Here is our target, an HPt domain-containing protein from a Gammaproteobacteria bacterium: MPDESDIQARLQALRTAYAEQLPDKLAEVARQWAGMQAQPWSPEQAAVLHRQLHTLAGSAPTFGFADIGRRARQAERLLKAWSNALHGPGEGEAAELNGHIQALCTGHGDLRA

And here is the antibody Fv we start from: VH: QVQLVQSGAEVKKPGSSVKVSCKASGGSISIYTISWVRQAPGQGLEWMGWINHFIRLTNYAQKFQGRVIITADESSNTAYMELNSLKSEDTAVYYCAKERDGDGDDPSYDFDFALDIWGQGTMVTVSS VL: DIVLTQTPLSLPVSLGDQASISCRSSQSLSKYNGNIQLHWYLQKPGQSPKLLIYKVSNRASGVPDRFSGSGSGTDFTLKISRVEAEDLGVYFCSQDLFFGDTTFGAGTKLELK

Structure prediction before any mutation:
Amino acid sequence: MPDESDIQARLQALRTAYAEQLPDKLAEVARQWAGMQAQPWSPEQAAVLHRQLHTLAGSAPTFGFADIGRRARQAERLLKAWSNALHGPGEGEAAELNGHIQALCTGHGDLRA
Amino acid sequence: QVQLVQSGAEVKKPGSSVKVSCKASGGSISIYTISWVRQAPGQGLEWMGWINHFIRLTNYAQKFQGRVIITADESSNTAYMELNSLKSEDTAVYYCAKERDGDGDDPSYDFDFALDIWGQGTMVTVSS
Amino acid sequence: DIVLTQTPLSLPVSLGDQASISCRSSQSLSKYNGNIQLHWYLQKPGQSPKLLIYKVSNRASGVPDRFSGSGSGTDFTLKISRVEAEDLGVYFCSQDLFFGDTTFGAGTKLELK
């Protein structure tokens, strides 16, 4: 059916566009986190990072990047767990979150050209 | 709470273009999916497309492909929908709407196109 | 395109009645993760649509519990256990299975007898 093949072509085009933009999306997350580490804890900046991670956690598996999605969800949950305590992360929590964010940006196995 | 406020009503001639704005407050438009939906008088809802600035993707309904341009401007916290080559059947109320906020503990959350906050609508009338 | 067929198109009621609105999809709305991409909106006269139910059965914030959604496969139902005057208007189902390619049902007008 032309409609079914048209739908699959449109989905593949969206997957390709997502993949092409993914390095820039991951770099934005890293910059947001680095900026937060360089300043006193800001609930507003934490909300931005949380939303970025939430969006990646939902979108990446949809577009065929399940590892990125899982890592983003792990980071999102870490961020949520201590942001409700009205203070920033302790050293161990910050290091763990940083590890997940660095892994998102540097050599995740699901990014394919 | 995010709110979406749209630009005012417009009267246009066939063949012209319209650009409707959708300004967000209470949150950043650049990290939500913003959808555009229209409703002709007495008719149902018709999806036109969506944009998510953070993931840098735009998706248009096939019917509007080539006529619609959806953009977002992070600095003004505003999304835009431009519809070109207007015809009388493009007379409608045009809505912007934002995707539902989920969280990491919500087992149903994923890349979500349920639209929980809607703008007030912008009437666009196309007539000679 | 995925077609959503709503029945009835007009549903006359008396206040206090139970109301039931059907939405049938031309194909399954299940995603890879088991989520079912079927939502319900209410549009009151002169107003923007309002999200009532997302992903079959989840009430949106602020929606009274007299609204419930159910369904499986391609058959979905919105129920109102006791219709109030504020519930009058047009109800739409929607789907967004193929990465946000959204379609709406034609609507069901809930109106007084």

The site is a largely helical surface. Target L11, L14, Y18 and F63 offer a hydrophobic patch, met by CDR-H2, CDR-H3 and CDR-L3. Target K25, E28, Q52, T55 and L56 also face CDR-H2, while target R10, R51 and K80 pair with acidic antibody side chains.

Antibody residues carry the label VH or VL and are numbered sequentially along each chain; the rest belong to the target. Every structure and every effect on binding comes from computation, with no experiment behind it. Each round compares a mutation with the template, the best design so far.

## Round 1: VL F98Y

We begin in CDR-L3, where VL F98 rests against target L11. After VL F98Y, the predicted affinity for the target is about the same, so we keep the template. Tyrosine touches L11 just as phenylalanine does, and its hydroxyl appears to find no partner.

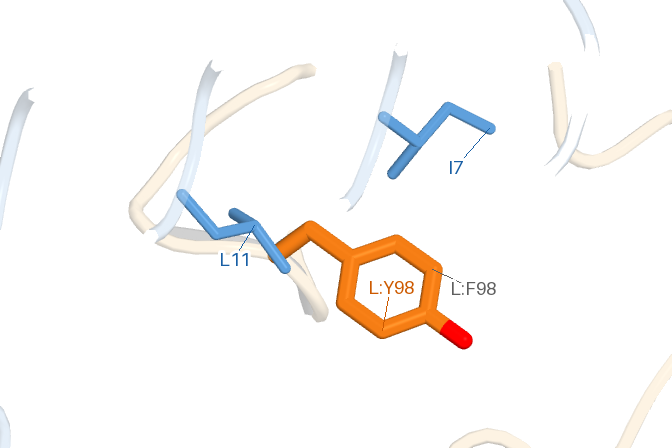
VL F98Y near target I7 and L11, with the old side chain in gray, the new one in orange and target residues in blue. These views use one predicted model apiece and draw its polar contacts as dashes; some don't hold up in repeat predictions, and the text doesn't count them.

## Round 2: VH F54L

VH F54, in CDR-H2, lies across target K25, E28, V29, Q52, T55 and L56. We assess the VH F54L variant, and its predicted binding is weaker than the template's, so we set it aside.

Leucine keeps only K25 and T55, and takes over a backbone hydrogen bond to K25 from VH I55. Farther off, VH F111 gains contact with T62, but VH D101 loses its salt bridge to R51. Leucine is probably too small to cover what the ring covers.

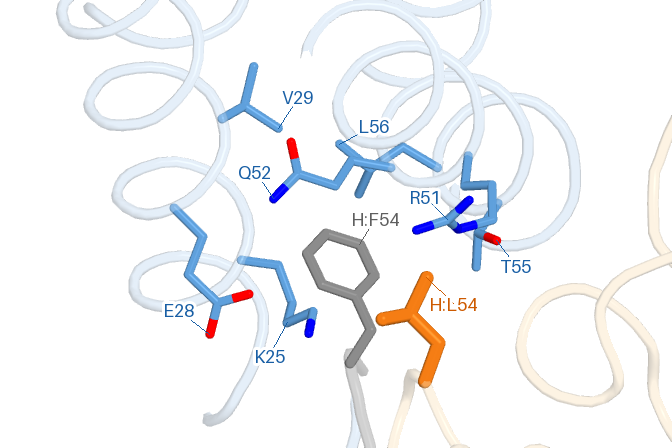
VH F54L with target K25, E28, V29, Q52, T55 and L56.

## Round 3: VL F98W

Back to VL F98 and its contact with target L11. The calculation for VL F98W suggests essentially unchanged binding, and the template stays. The larger ring still reaches only L11, so extra aromatic surface seems to have little to do here.

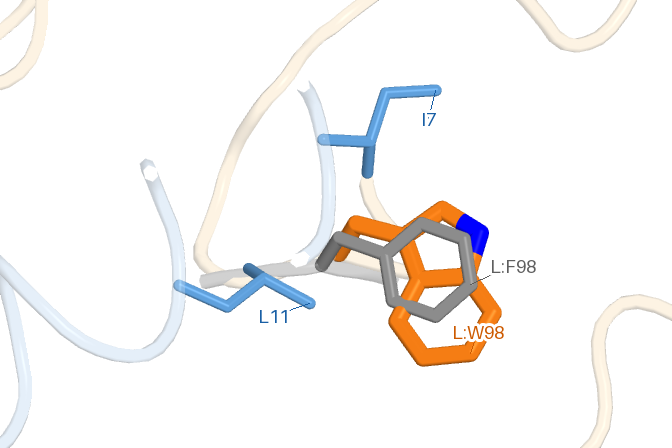
VL F98W beside target I7 and L11.

## Round 4: VL F99K

Next door, VL F99 nestles among target L11, L14, T62 and F63. VL F99K yields a binder predicted to grip the target less firmly than the template, and we drop it.

Lysine holds on to T62 and F63 but loses the leucines, and the hydrogen bonds from VH N59 and VH Y60 to target R10 disappear. A flexible, charged chain is likely a poor substitute for a ring on this greasy patch.

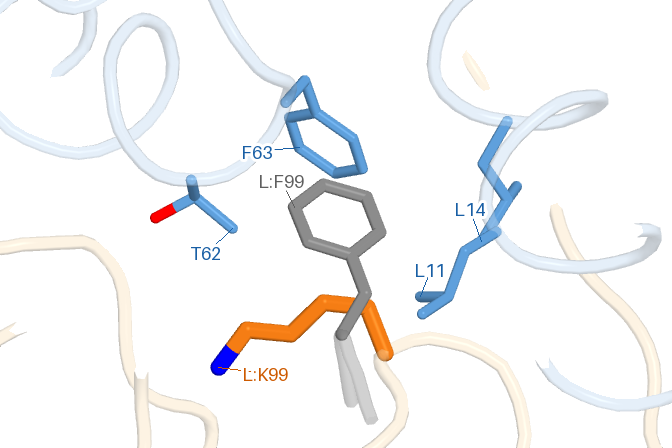
VL F99K with target L11, L14, T62 and F63.

## Round 5: VL Y32S

In CDR-L1, VL Y32 leans on target P61. If we make VL Y32S, we expect it to roughly match the template, which therefore stays. Serine makes no lasting contact with the target. Aromatic rings often stack well on proline, but this pairing apparently contributes little.

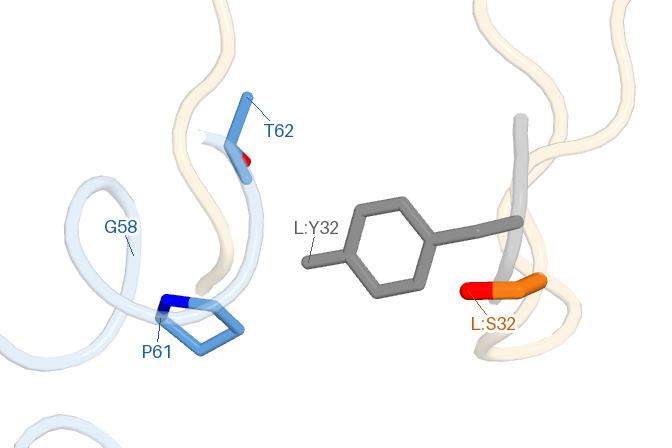
VL Y32S near target G58, P61 and T62.

## Round 6: VH I55L

VH I55, in CDR-H2, touches target Y18 and K25 and makes a backbone hydrogen bond to K25. After VH I55L, the predicted affinity is higher, and this becomes our template.

Leucine keeps both interactions with K25 and trades Y18 for T55. The two side chains are isomers, so shape is the likely explanation: moving the branch one carbon away from the backbone may let the loop settle more comfortably.

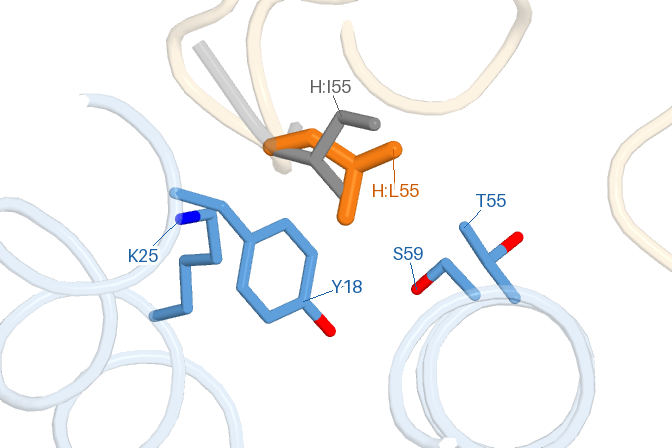
VH I55L with target Y18, K25, T55 and S59.

## Round 7: VH L57V

Further along that loop, VH L57 sits against target A17, Y18 and F63. Now the variant under test is VH L57V, and its modelled binding is weaker than the template's. We keep leucine.

Valine only grazes L14 and Y18, and a contact gained between VH F111 and target G58 does not compensate. Being a carbon shorter, valine probably cannot reach far enough into the hydrophobic patch.

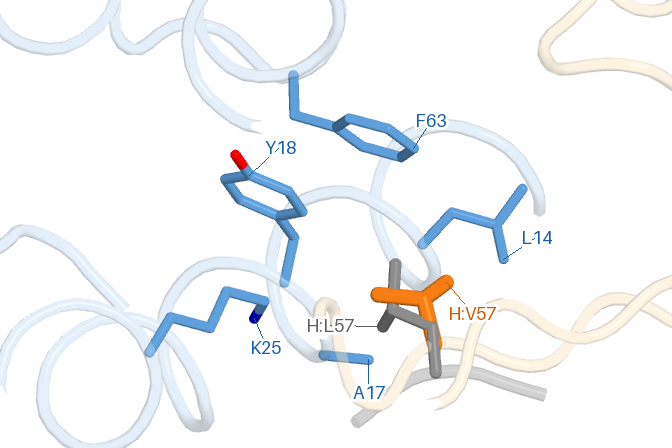
VH L57V with target L14, A17, Y18, K25 and F63.

## Round 8: VL F99D

We return to VL F99, the ring among target L11, L14, T62 and F63. Modelling VL F99D suggests poorer binding, so the template stands.

Aspartate retains only L11, although VL F98 now reaches F63 and VH G102 gains a backbone hydrogen bond to H54. Both charges have now fared worse here, which points to a need for hydrophobic bulk.

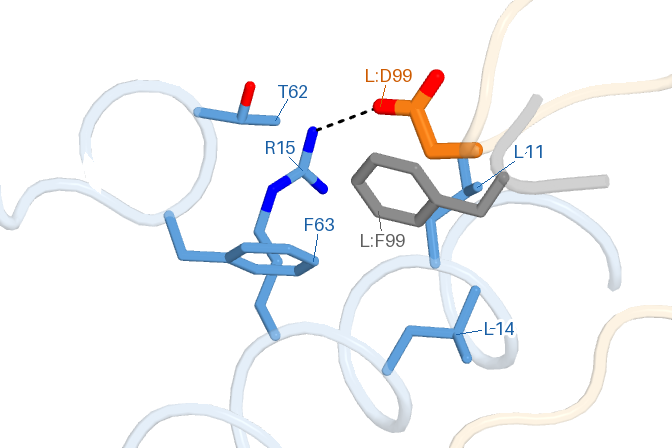
VL F99D with target L11, L14, R15, T62 and F63.

## Round 9: VH D103Y

In CDR-H3, VH D103 forms a salt bridge with target K80. VH D103Y gives a binder predicted to hold the target more firmly, and we carry it forward.

Tyrosine lies against target H50, R51 and H54 and hydrogen-bonds to H50. Around it, VH D101 gains packing and a backbone hydrogen bond with H54, and VH G104 gains a backbone hydrogen bond to K80. There are losses too: VH D105 also gives up a salt bridge to K80, and VH F54 leaves K25. Histidine and arginine offer flat faces to a ring, and that packing plausibly outweighs charge pairs that must compete with water.

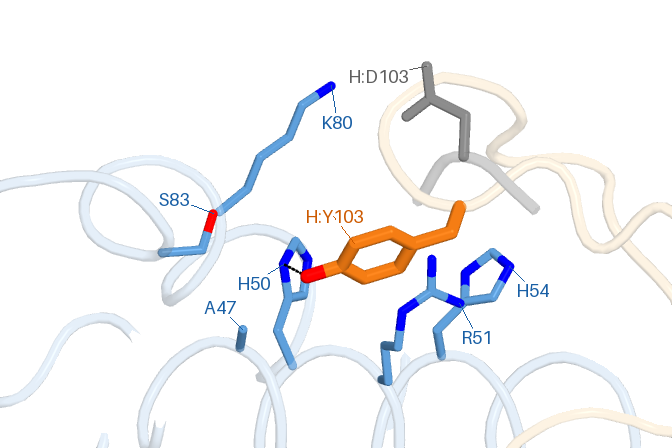
VH D103Y with target A47, H50, R51, H54 and K80.

## Round 10: VH L55Y

VH L55 touches target K25 and T55, with its backbone hydrogen-bonded to K25. If VH L55Y goes ahead, the template is predicted to be by far the better binder, so leucine remains.

The variant cannot be placed reliably on the target, leaving us no contacts to interpret. A rigid ring may be too large for this spot, but that is a guess.

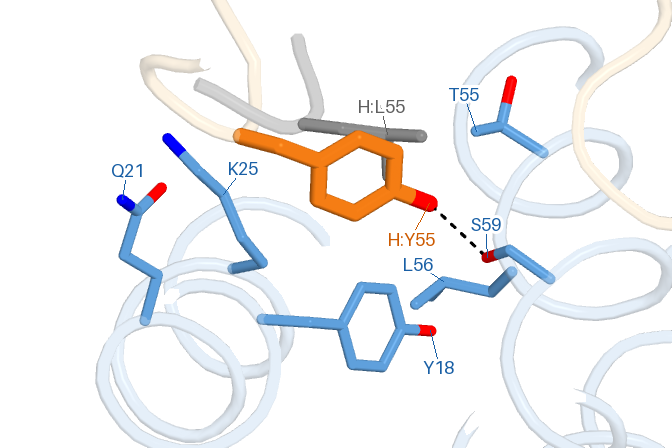
VH L55Y with target Y18, Q21, K25, T55, L56 and S59.

## Round 11: VH G102L

VH G102, in CDR-H3, only brushes target H54. After VH G102L, the computed affinity is lower, and we keep glycine.

Leucine does pack against H54, and VH F54 regains K25. But look at the neighbors: VH D101 loses its packing and hydrogen bond with H54, and VH Y103 loses its hydrogen bond to H50. Glycine probably gives the loop the room or flexibility to make those interactions.

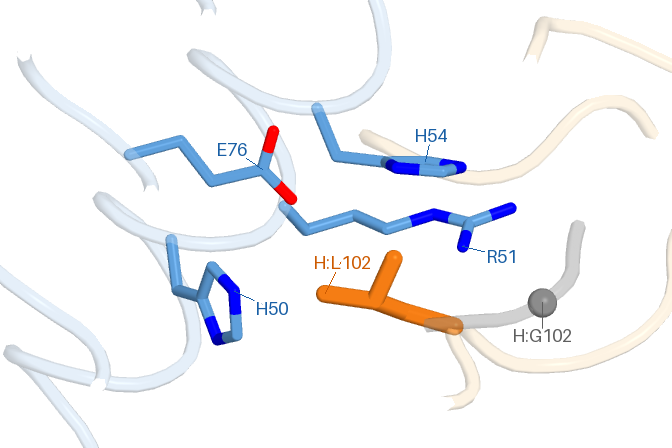
VH G102L with target H50, R51, H54 and E76.

## Round 12: VH L55I

VH L55 still has its packing on target K25 and T55 and its backbone bond to K25. Here we examine VH L55I, which restores the original residue, and its predicted binding is weaker than the template's. Leucine stays.

Isoleucine touches only Y18, while VH F54 picks up K25. The preference for leucine thus survives the change in CDR-H3, consistent with a local matter of shape.

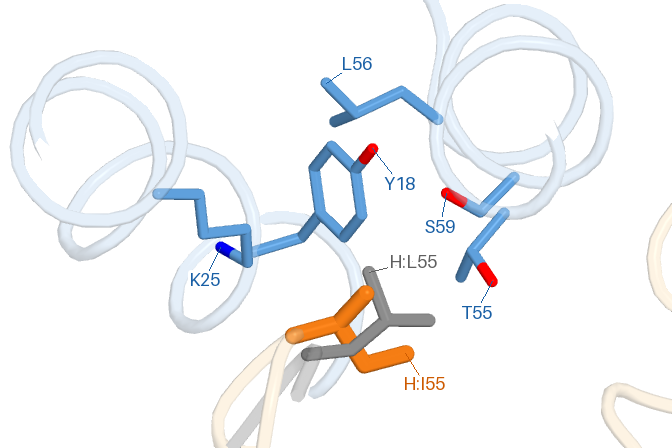
VH L55I with target Y18, K25, T55, L56 and S59.

## Round 13: VH F54W

In the current template, VH F54 contacts target Q52, T55 and L56. Evaluating VH F54W suggests better binding, and we adopt it.

Tryptophan keeps those contacts and hydrogen-bonds to E28, something phenylalanine's ring cannot do. It also takes over the K25 packing and backbone bond from VH L55. The gain comes despite VH Y32 leaving target R51 and VH R56 lying close to the similarly charged K25. Together with the leucine result, this suggests that the position rewards a broad ring, perhaps helped by a hydrogen-bond donor.

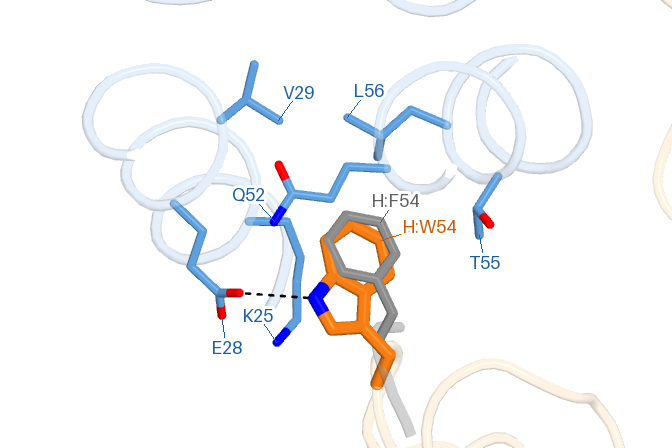
VH F54W with target K25, E28, V29, Q52, T55 and L56.

## Round 14: VH L55I

With tryptophan beside it, VH L55 now rests on target Y18 and T55. In this setting, VH L55I produces a binder predicted to grip far less firmly, and we keep the template.

Isoleucine touches the same residues, so its own contacts do not explain the drop. The losses are in CDR-H3: VH D101 loses its salt bridge to R51 and backbone bond to H54, and VH D110 loses its backbone bond to T62. Branching next to the backbone may shift how the whole antibody sits.

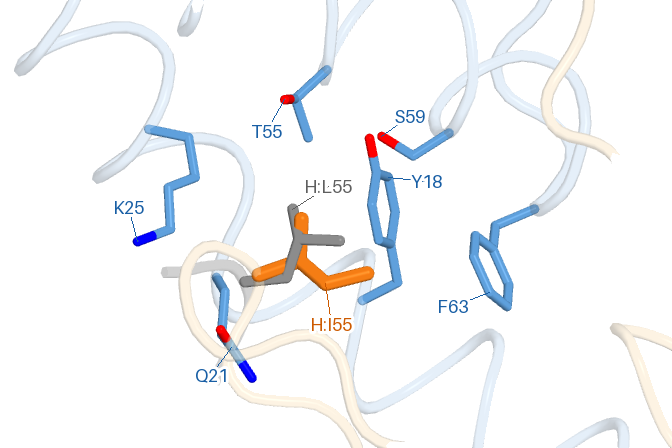
VH L55I with target Y18, Q21, K25, T55, S59 and F63.

## Round 15: VH Y109F

VH Y109, in CDR-H3, lies against target H54 and G58 and makes a backbone hydrogen bond to R73. If we make VH Y109F, we expect the template to remain the better binder, so we retain tyrosine.

Phenylalanine barely reaches R73. VH F111 picks up G58, but VH D110 loses its bond to T62. Only a hydroxyl has gone, so it may help position the loop, though the contacts do not show how.

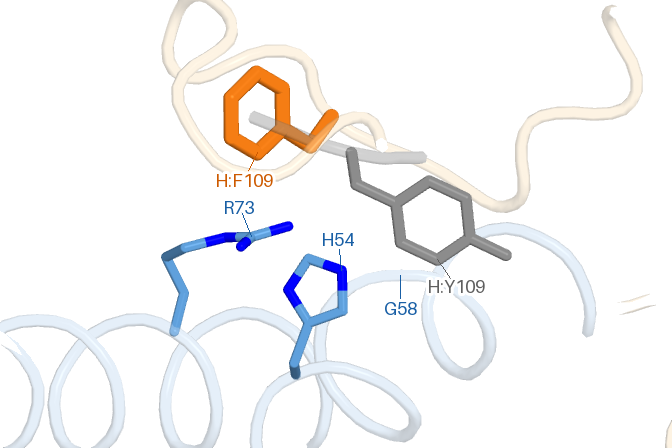
VH Y109F with target H54, G58 and R73.

## Round 16: VH D110L

VH D110 meets the target through a backbone hydrogen bond to T62. After VH D110L, the predicted affinity is far lower, and the template is unchanged.

Leucine finds H54, T55 and G58, and VL F98 reaches I7. Yet the T62 bond goes, VH D101 loses its salt bridge to R51, and VH Y109 loses G58 and R73. Aspartate probably supports a loop shape that the added hydrophobic packing disrupts.

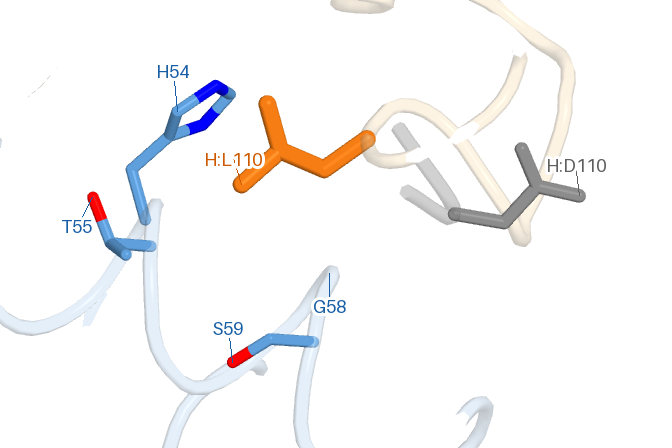
VH D110L with target H54, T55, G58 and S59.

## What this target wants

Our best design comes from round 13 and combines VH F54W, VH I55L and VH D103Y. It has a confidently modelled interface and is predicted to bind far better than the starting antibody.

Here is its sequence: VH: QVQLVQSGAEVKKPGSSVKVSCKASGGSISIYTISWVRQAPGQGLEWMGWINHWLRLTNYAQKFQGRVIITADESSNTAYMELNSLKSEDTAVYYCAKERDGYGDDPSYDFDFALDIWGQGTMVTVSS VL: DIVLTQTPLSLPVSLGDQASISCRSSQSLSKYNGNIQLHWYLQKPGQSPKLLIYKVSNRASGVPDRFSGSGSGTDFTLKISRVEAEDLGVYFCSQDLFFGDTTFGAGTKLELK

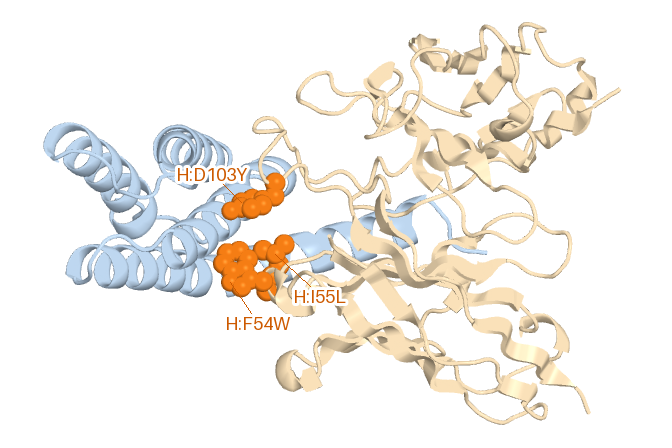
The whole final complex, with the target in pale blue, the antibody in pale orange and the side chains that differ from the start as orange spheres.

In CDR-H2, the predictions favor tryptophan at VH 54, spanning target K25, Q52, T55 and L56 and bonding to E28. They favor leucine at VH 55 over isoleucine or tyrosine. On the hydrophobic patch around target L14 and F63, they favor leucine's reach at VH 57 and phenylalanine at VL 99.

In CDR-H3, they favor tyrosine at VH 103 against target H50, R51 and H54, with glycine at VH 102, tyrosine at VH 109 and aspartate at VH 110. The salt bridges from VH D101 to target R51 and from VL D101 to target R10 persist, though neither residue is tested directly. VL 32 and VL 98 tolerate the substitutions tried, without gain.

The predictions warn against charge at VL 99, smaller side chains at VH 54 and VH 57, and leucine at VH 102 or VH 110, where new packing comes at the expense of the loop's existing polar contacts.